A tryptophan on one strand of the target, a radical SAM-associated putative lipoprotein from a Bacteroidales bacterium, marks one end of this binding site. From there the site runs across loops rich in aromatic and acidic residues to a largely hydrophobic N-terminal helix. The binder is an 83-residue minibinder with two helices joined by a loop.

Target sequence: MKATLSKIFGKISKVLLVFLGFQFQSCIFGAMYGCPHADFSVKGTVTDEDGKGIPNIQVVVDGYQQWTDDLDSTYRMLDFTDTLYTNDDGKVERINMEIFDEPEILEITLHDSMIGIDNGGDYESKVLGDEDIKFKQTKKASGWYTGAFEASFKTSMKKKS

Starting binder: SPFDYTKAEKEEKFEDFEKTVRDTAQDIDDAHNRNIFRVRANKKLSKEEKDEIVARIQANQVAVASFAEAQIALFAMILAALN

Modelled complex:
């Protein structure tokens, strides 16, 4: 009895706060304005300079939205992130992850952050931008569904000296 | 007694409750800020529609913050009343 009083009050308070705020969180545009949604896929291949796939490379996929205010200042916000690891053939894949809308900016970061016998820190980190990434729409927009989008890349990583 | 707390127990329970409420309110505020950005970045809505939605989100941010502070104050009073 005594040990549960604070936990019960904490749970009640959390539920009340969530309900108070939640009416604007999951479908913020509401029934009046609709809810944008889309599907996002990424496919990638990471090799060494000899073309051999590198396993266990951390691949961080960051999608940003961008907004320009009335003073022509531009801001960006991280809208989604996904962390993947290359397989034994140096490949990564994510199929149809639900996102809010088409990313305005896509950034992919590669790290050899795994410690161990296999590749433990042997490759220099790399950031892929627009020039390194093929981006296409694979399904058309319909209403508030803004489409399906696919990012693909094939890149190599350089061993540390 | 089921409601008989030491001073140290009251302090620990208050701190646990306060952290829960403040962390929850902060998570909601962070979500609201992301949604304000998404509204501003949206390409289908008019400026008037965006302003209306942002104003409603901002009003809710104030309401959540005020309610969180009221809950913390109420819990402090409840603990003070327990002997």
């Amino acid at each position: 009895m005594k040990a549960t009083l604070s936990k019960i009050f904490g749970k009640i308070s959390k539920v009340l706060l969530v309900f108070l705020g939640f009416q604007f969180q999951s479908c913020i545009f509401g029934a009046m304005y609709g809810c944008p949604h889309a599907d996002f896929s990424v496919k990638g291949t990471v090799t060494d300079e000899d073309g051999k796939g590198i396993p266990n490379i951390q691949v961080v996929v960051d999608g940003y939205q961008q907004w320009t205010d009335d003073l022509d200042s531009t801001y960006r916000m991280l809208d989604f992130t996904d962390t993947l690891y290359t397989n034994d053939d140096g490949k990564v894949e994510r199929i149809n992850m639900e996102i809010f809308d088409e990313p305005e900016i896509l950034e992919i970061t590669l790290h050899d952050s795994m410690i161990g016998i296999d590749n433990g820190g042997d490759y220099e980190s790399k950031v892929l931008g627009d020039e390194d990434i093929k981006f296409k729409q694979t399904k058309k927009a319909s209403g508030w569904y803004t489409g399906a989008f696919e990012a693909s890349f094939k890149t190599s990583m350089k061993k540390k000296s | 007694s089921p409601f008989d707390y030491t001073k140290a127990e009251k302090e620990e329970k208050f701190e646990d409750f306060e952290k829960t409420v403040r962390d929850t309110a902060q998570d909601i505020d962070d979500a609201h800020n992301r949604n304000i950005f998404r509204v501003r970045a949206n390409k289908k809505l008019s400026k008037e529609e965006k302003d209306e939605i942002v104003a409603r989100i901002q009003a809710n941010q104030v309401a959540v913050a005020s309610f969180a502070e009221a809950q913390i104050a109420l819990f402090a009073m409840i603990l003070a009343a327990l002997n």

All structures and outcomes here are computed rather than measured, so real binding may differ. Residues belong to the binder unless identified as the target's.

## Variant 1: T20A, A41K

With T20A and A41K, predicted binding comes out weaker than for the starting design. In helix 1, Ala20 gives up threonine's contact with target Gly10. Lys41 reaches the target's Gln66 backbone, Phe100 and Glu104, but Lys43 loses its own salt bridge to that glutamate, so the lysines may simply trade places. Neither swap is kept.

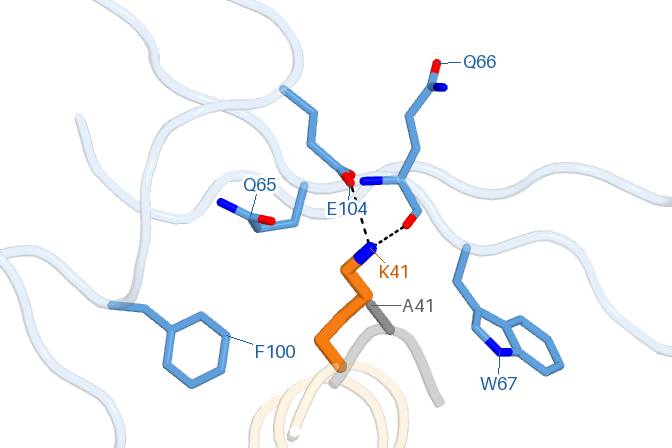
A41K, with the old side chain gray, the new one orange, and target Gln66, Phe100 and Glu104 among the residues in blue. Only one of the repeated predictions is pictured each time, with dashes for its possible hydrogen bonds; a bond that most other predictions lack is treated as absent in the text.

## Variant 2: N42L, K44M

Relative to the starting design, N42L and K44M make the modelled interaction stronger. In the connecting loop, Asn42 only grazes the target, whereas Leu42 lies against target Pro36, Phe100 and Asp101. Met44 stays on target Trp144 but loses a hydrogen bond to the target's Gly143 backbone. Nonpolar side chains plausibly suit these ring surfaces, and both swaps carry forward.

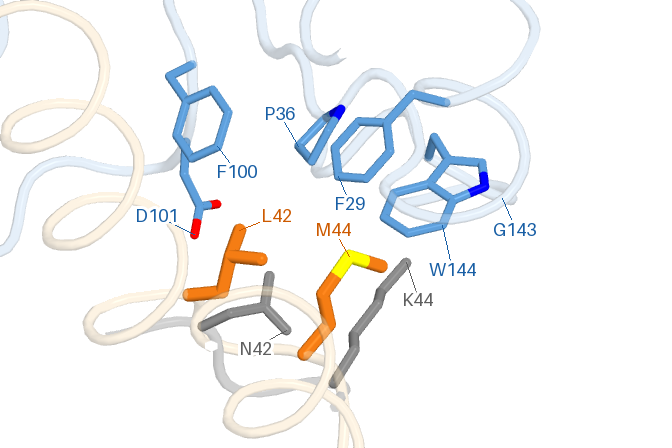
N42L and K44M near target Pro36, Phe100, Asp101 and Trp144.

## Variant 3: K13Q, R56A

K13Q and R56A: a better predicted binder. Lys13 merely rests against target Ser6, while Gln13 hydrogen-bonds to that serine and to the backbone of target Leu5 and Ser6. A neutral amide may suit the start of a helix better than a positive charge. In helix 2, Ala56 touches target Phe24 as arginine does. Both swaps are kept, their separate shares unknown.

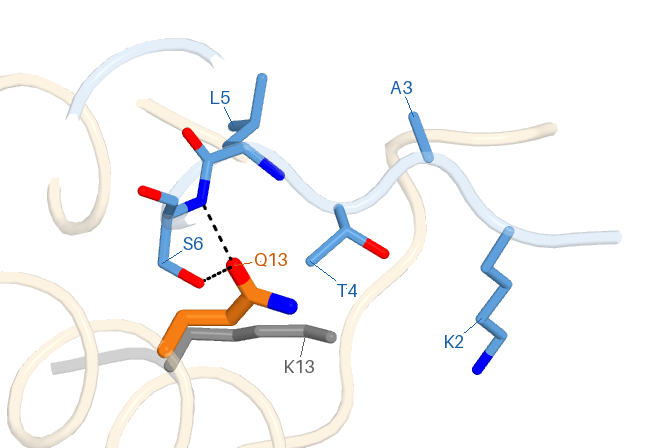
K13Q beside target Thr4, Leu5 and Ser6.

## Variant 4: I28S, I53L

For the I28S and I53L variant, we'd expect binding on par with the best design so far. Ser28 sheds isoleucine's contacts with target Leu17 and Val18, and its hydroxyl bonds to target Gln25, perhaps in compensation. Leu53 meets target Tyr33 just as isoleucine does. The pair is not adopted.

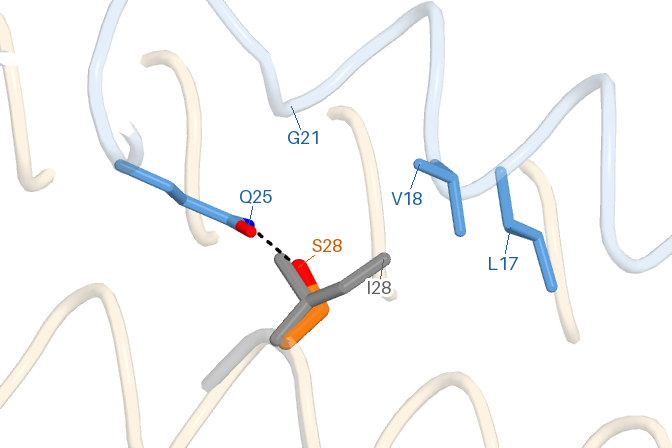
I28S with target Leu17, Val18, Gly21 and Gln25.

## Variant 5: R38F, K47N

With R38F and K47N, computed binding comes out far weaker than for the best design so far. Arg38 pairs with target Asp79 and leans on target Phe100, while Lys47 scarcely reaches the target. The variant cannot be placed reliably, so its contacts are unknown, but phenylalanine cannot supply that salt bridge. Both swaps are dropped.

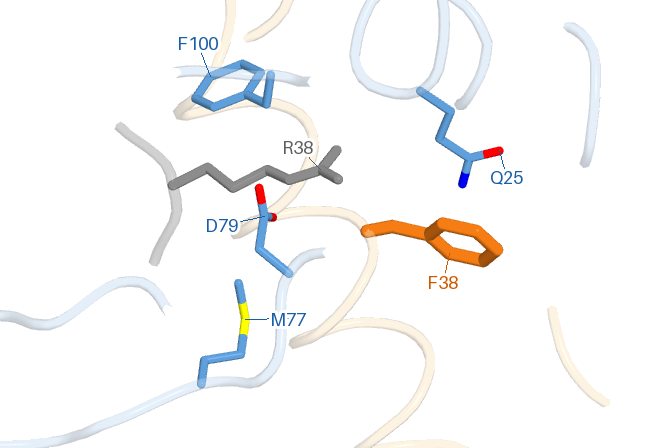
R38F laid onto the earlier design's pose, near target Asp79 and Phe100.

## Variant 6: Q13M, F67Y

Relative to the best design so far, Q13M and F67Y weaken the predicted interaction. Met13 still touches target Ser6 but lacks the amide that forms glutamine's hydrogen bonds. Tyr67 stays against target Leu16, Leu17 and Leu20, bringing a hydroxyl to a greasy patch. Either change could be costly, and neither is retained.

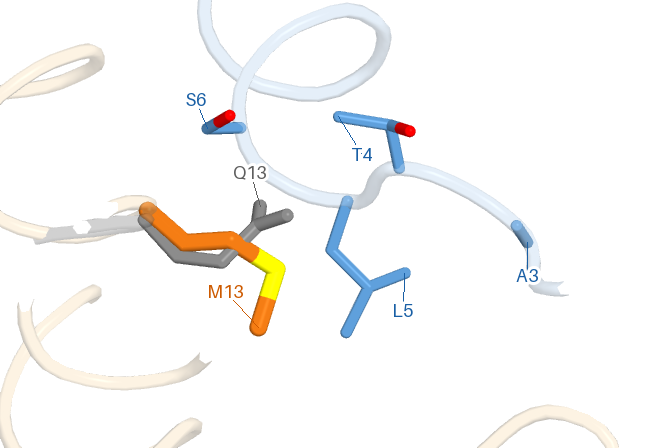
Q13M next to target Thr4, Leu5 and Ser6.

## Variant 7: E9Y, Q13K

E9Y and Q13K: a much worse binder in the prediction. Tyr9 loses glutamate's salt bridge to target Lys2 and finds no lasting partner. Lys13 replaces glutamine's side-chain hydrogen bonds with a backbone bond to target Ser6. Pro2, Phe3 and Asp4 also lose contacts, suggesting that the binder's N-terminal tail loosens. The swaps are discarded.

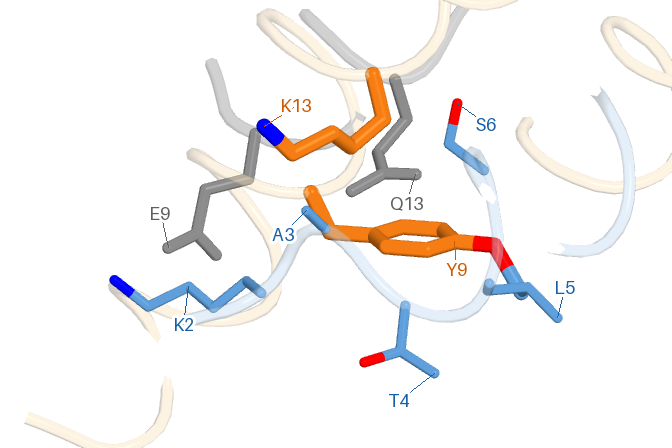
Q13K and E9Y along target Lys2 through Ser6.

## Variant 8: E9D, I28H

For the E9D and I28H variant, we'd expect weaker binding than for the best design so far. Asp9 keeps the negative charge but loses the salt bridge to target Lys2, probably because it is shorter. His28 still meets target Leu17 and Val18 and hydrogen-bonds to target Gln25, although nearby His32 leaves target Gly21. Neither swap stays.

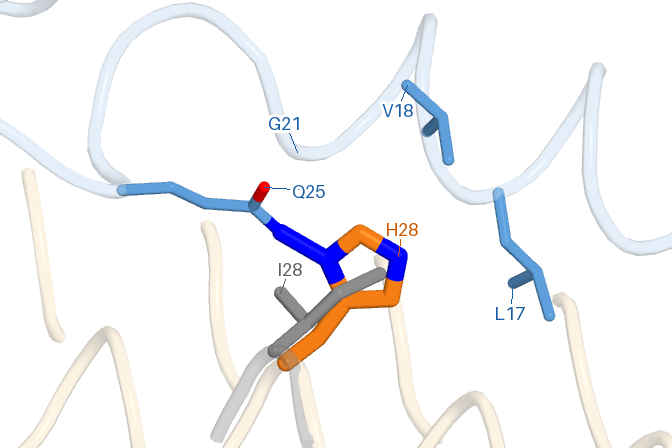
I28H among target Leu17, Val18, Gly21 and Gln25.

## Variant 9: N60S, V64W

With N60S and V64W, modelled binding comes out far weaker than for the best design so far. In helix 2, Asn60 bonds to the backbone of target Leu20 and touches target Phe24; the shorter serine does neither. Trp64 finds only valine's partner, target Leu20, so its bulk may crowd the interface. Both are set aside.

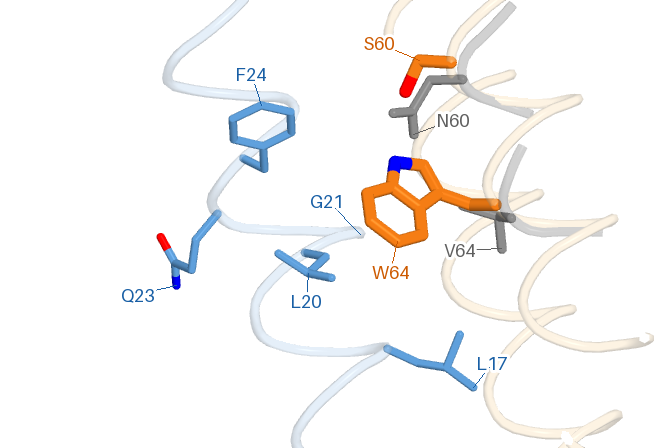
V64W and N60S facing target Leu20 and Phe24.

## Variant 10: R34L, R40F

Relative to the best design so far, R34L and R40F make the predicted interaction much weaker. Arg34 lies along target Met77, and Arg40 against target Trp67. No dependable arrangement emerges for the variant, and it is dropped. Arginine may suit these strand residues because it can cover a nonpolar surface while keeping its charged tip in water.

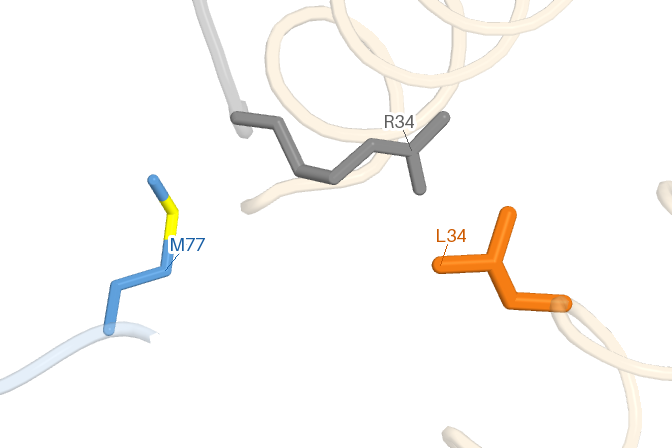
R34L overlaid on the earlier design's pose, beside target Met77.

## Variant 11: A63M, F75K

A63M and F75K: a far worse predicted binder. Phe75 nestles against target Leu5, Ser6 and Phe9, a mostly nonpolar surface that Lys75 only skims and that probably suits a charge poorly. Contacts from the binder's tail disappear too. Position 63 hardly reaches target Leu20 as either alanine or methionine. Neither swap is kept.

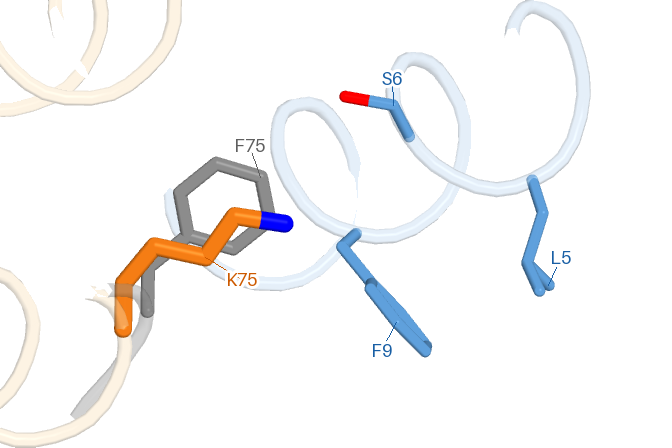
F75K with target Leu5, Ser6 and Phe9.

## Variant 12: I28R, A41I

For the I28R and A41I variant, we'd expect much weaker binding than for the best design so far. Ile28 touches target Leu17 and Val18, and Ala41 sits against target Gln65. A charge at the first site or branched bulk at the second could interfere, but the variant's placement is too uncertain to tell. It is not taken forward.

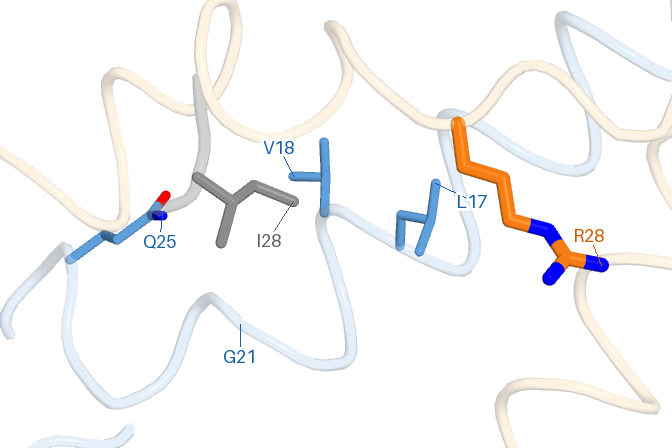
I28R superposed on the earlier design's pose, near target Leu17, Val18 and Gln25.

## Variant 13: R40L, K43T

With R40L and K43T, computed binding comes out far weaker than for the best design so far. The swaps remove the arginine on target Trp67 and the lysine paired with target Glu104. The new contacts cannot be established, but losing positive charge beside an acidic stretch of the target is a plausible cause. Both original residues stay.

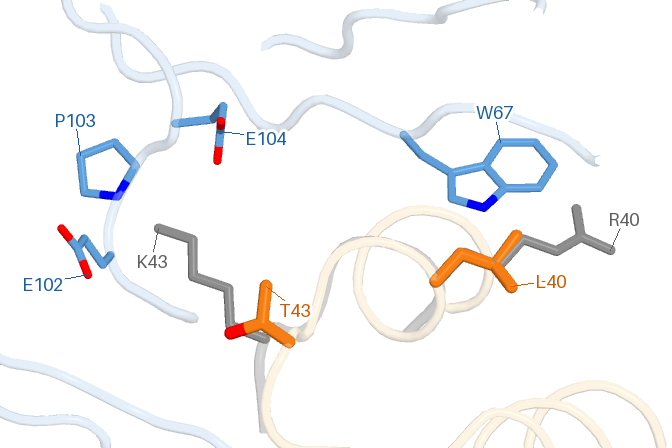
K43T and R40L laid onto the earlier design's pose, with target Trp67 and Glu104.

## Variant 14: F3L, F75V

Relative to the best design so far, F3L and F75V weaken the modelled interaction. Leu3 lets go of target Ala3 and Leu5, and neighbouring tail residues lose hydrogen bonds. Val75 keeps target Phe9 but no longer reaches target Leu5 or Ser6. The smaller side chains seem to leave the start of the target's helix less covered. Both are dropped.

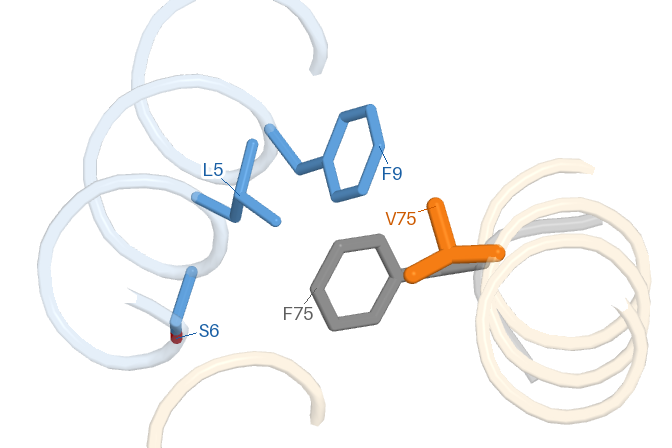
F75V opposite target Leu5, Ser6 and Phe9.

## Variant 15: A41P, L45H

A41P and L45H: a much worse binder by prediction. Position 41 shifts from target Gln65 to target Trp67, while His45 preserves leucine's contact with target Trp144. Phe37 loses target Gln65 and Gln66, and Arg34 loses target Met77. Proline lacks a backbone NH and may distort the end of helix 1. The pair is discarded.

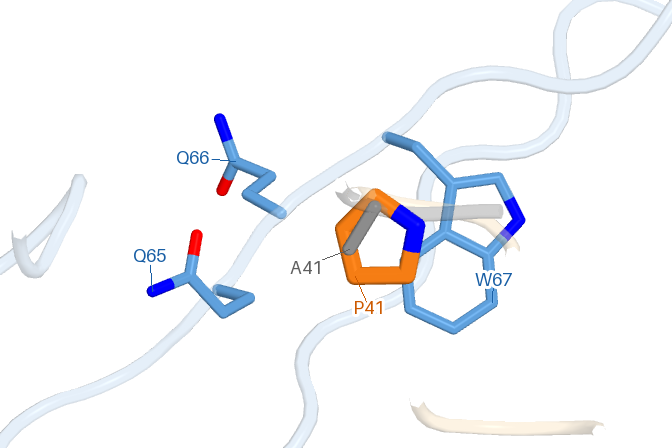
A41P beside target Gln65, Gln66 and Trp67.

## Variant 16: E9Q, F37Y

For the E9Q and F37Y variant, we'd expect far weaker binding than for the best design so far. Neutral Gln9 cannot form the salt bridge to target Lys2. Tyr37 holds target Trp67, Tyr75 and Met77 but loses target Gln65, Gln66 and Arg76, as though its hydroxyl displaces the ring. Both losses may matter, and neither swap is adopted.

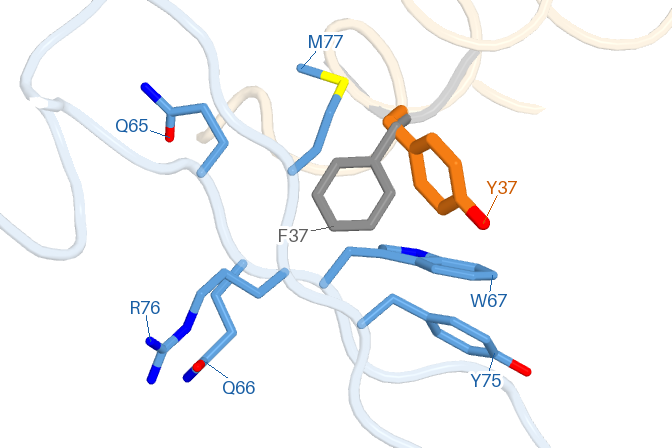
F37Y with target Gln65 through Trp67 and Tyr75 through Met77.

## Variant 17: F3L, F67L

With F3L and F67L, predicted binding comes out about equal to the best design so far, which stays unchanged. Leu67 covers target Leu16, Leu17 and Leu20 as phenylalanine does, so a ring seems unnecessary there. Leu3 again loses touch with the target, now without evident cost, which suggests that F75V is the more damaging swap in variant 14.

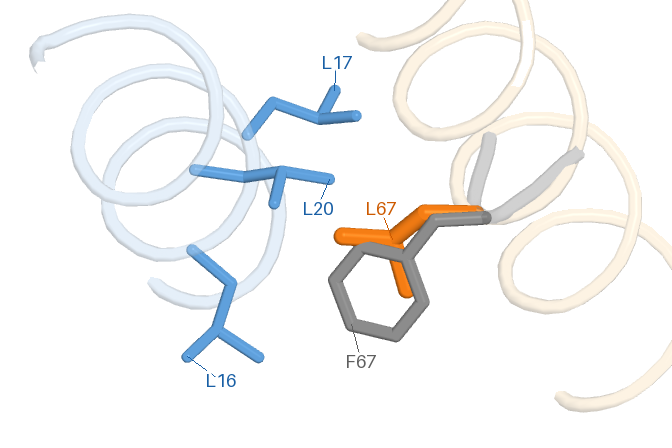
F67L against target Leu16, Leu17 and Leu20.

## The best design and what the target wants

The best design overall is variant 3, which carries K13Q, N42L, K44M and R56A. It is predicted to bind far better than the start, with a confidently modelled interface.

Final binder: SPFDYTKAEKEEQFEDFEKTVRDTAQDIDDAHNRNIFRVRALKMLSKEEKDEIVAAIQANQVAVASFAEAQIALFAMILAALN

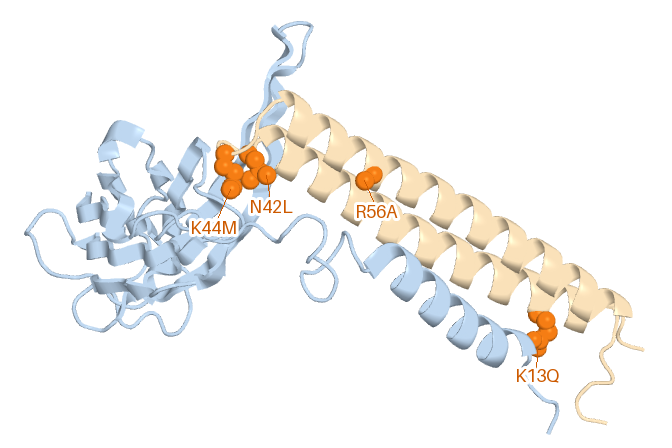
The whole final complex, with the target pale blue, the binder pale orange and the side chains that differ from the start as orange spheres.

Every variant combines two swaps, so preferences at single positions are inferences. At the target's N-terminus, the predictions favor polar partners with enough reach: glutamate at 9 for target Lys2, and glutamine at 13 for target Ser6 and the nearby backbone. Along the target's helix, they favor phenylalanine at 75, phenylalanine or leucine at 67, and asparagine at 60 with a modest side chain at 64.

Around target Trp67, they favor phenylalanine at 37 and a small alanine at 41, surrounded by arginines at 34, 38 and 40 and lysine at 43. Arg38 and Lys43 match target Asp79 and Glu104, while nonpolar residues at 42 and 44 cover target Phe100 and Trp144.

Positions 3 and 53 appear to tolerate leucine, and 28 serine. The predictions argue against shortening or neutralizing the salt-bridging residues, putting charge against the hydrophobic helix, adding a hydroxyl at 37, or placing bulk or proline at 41.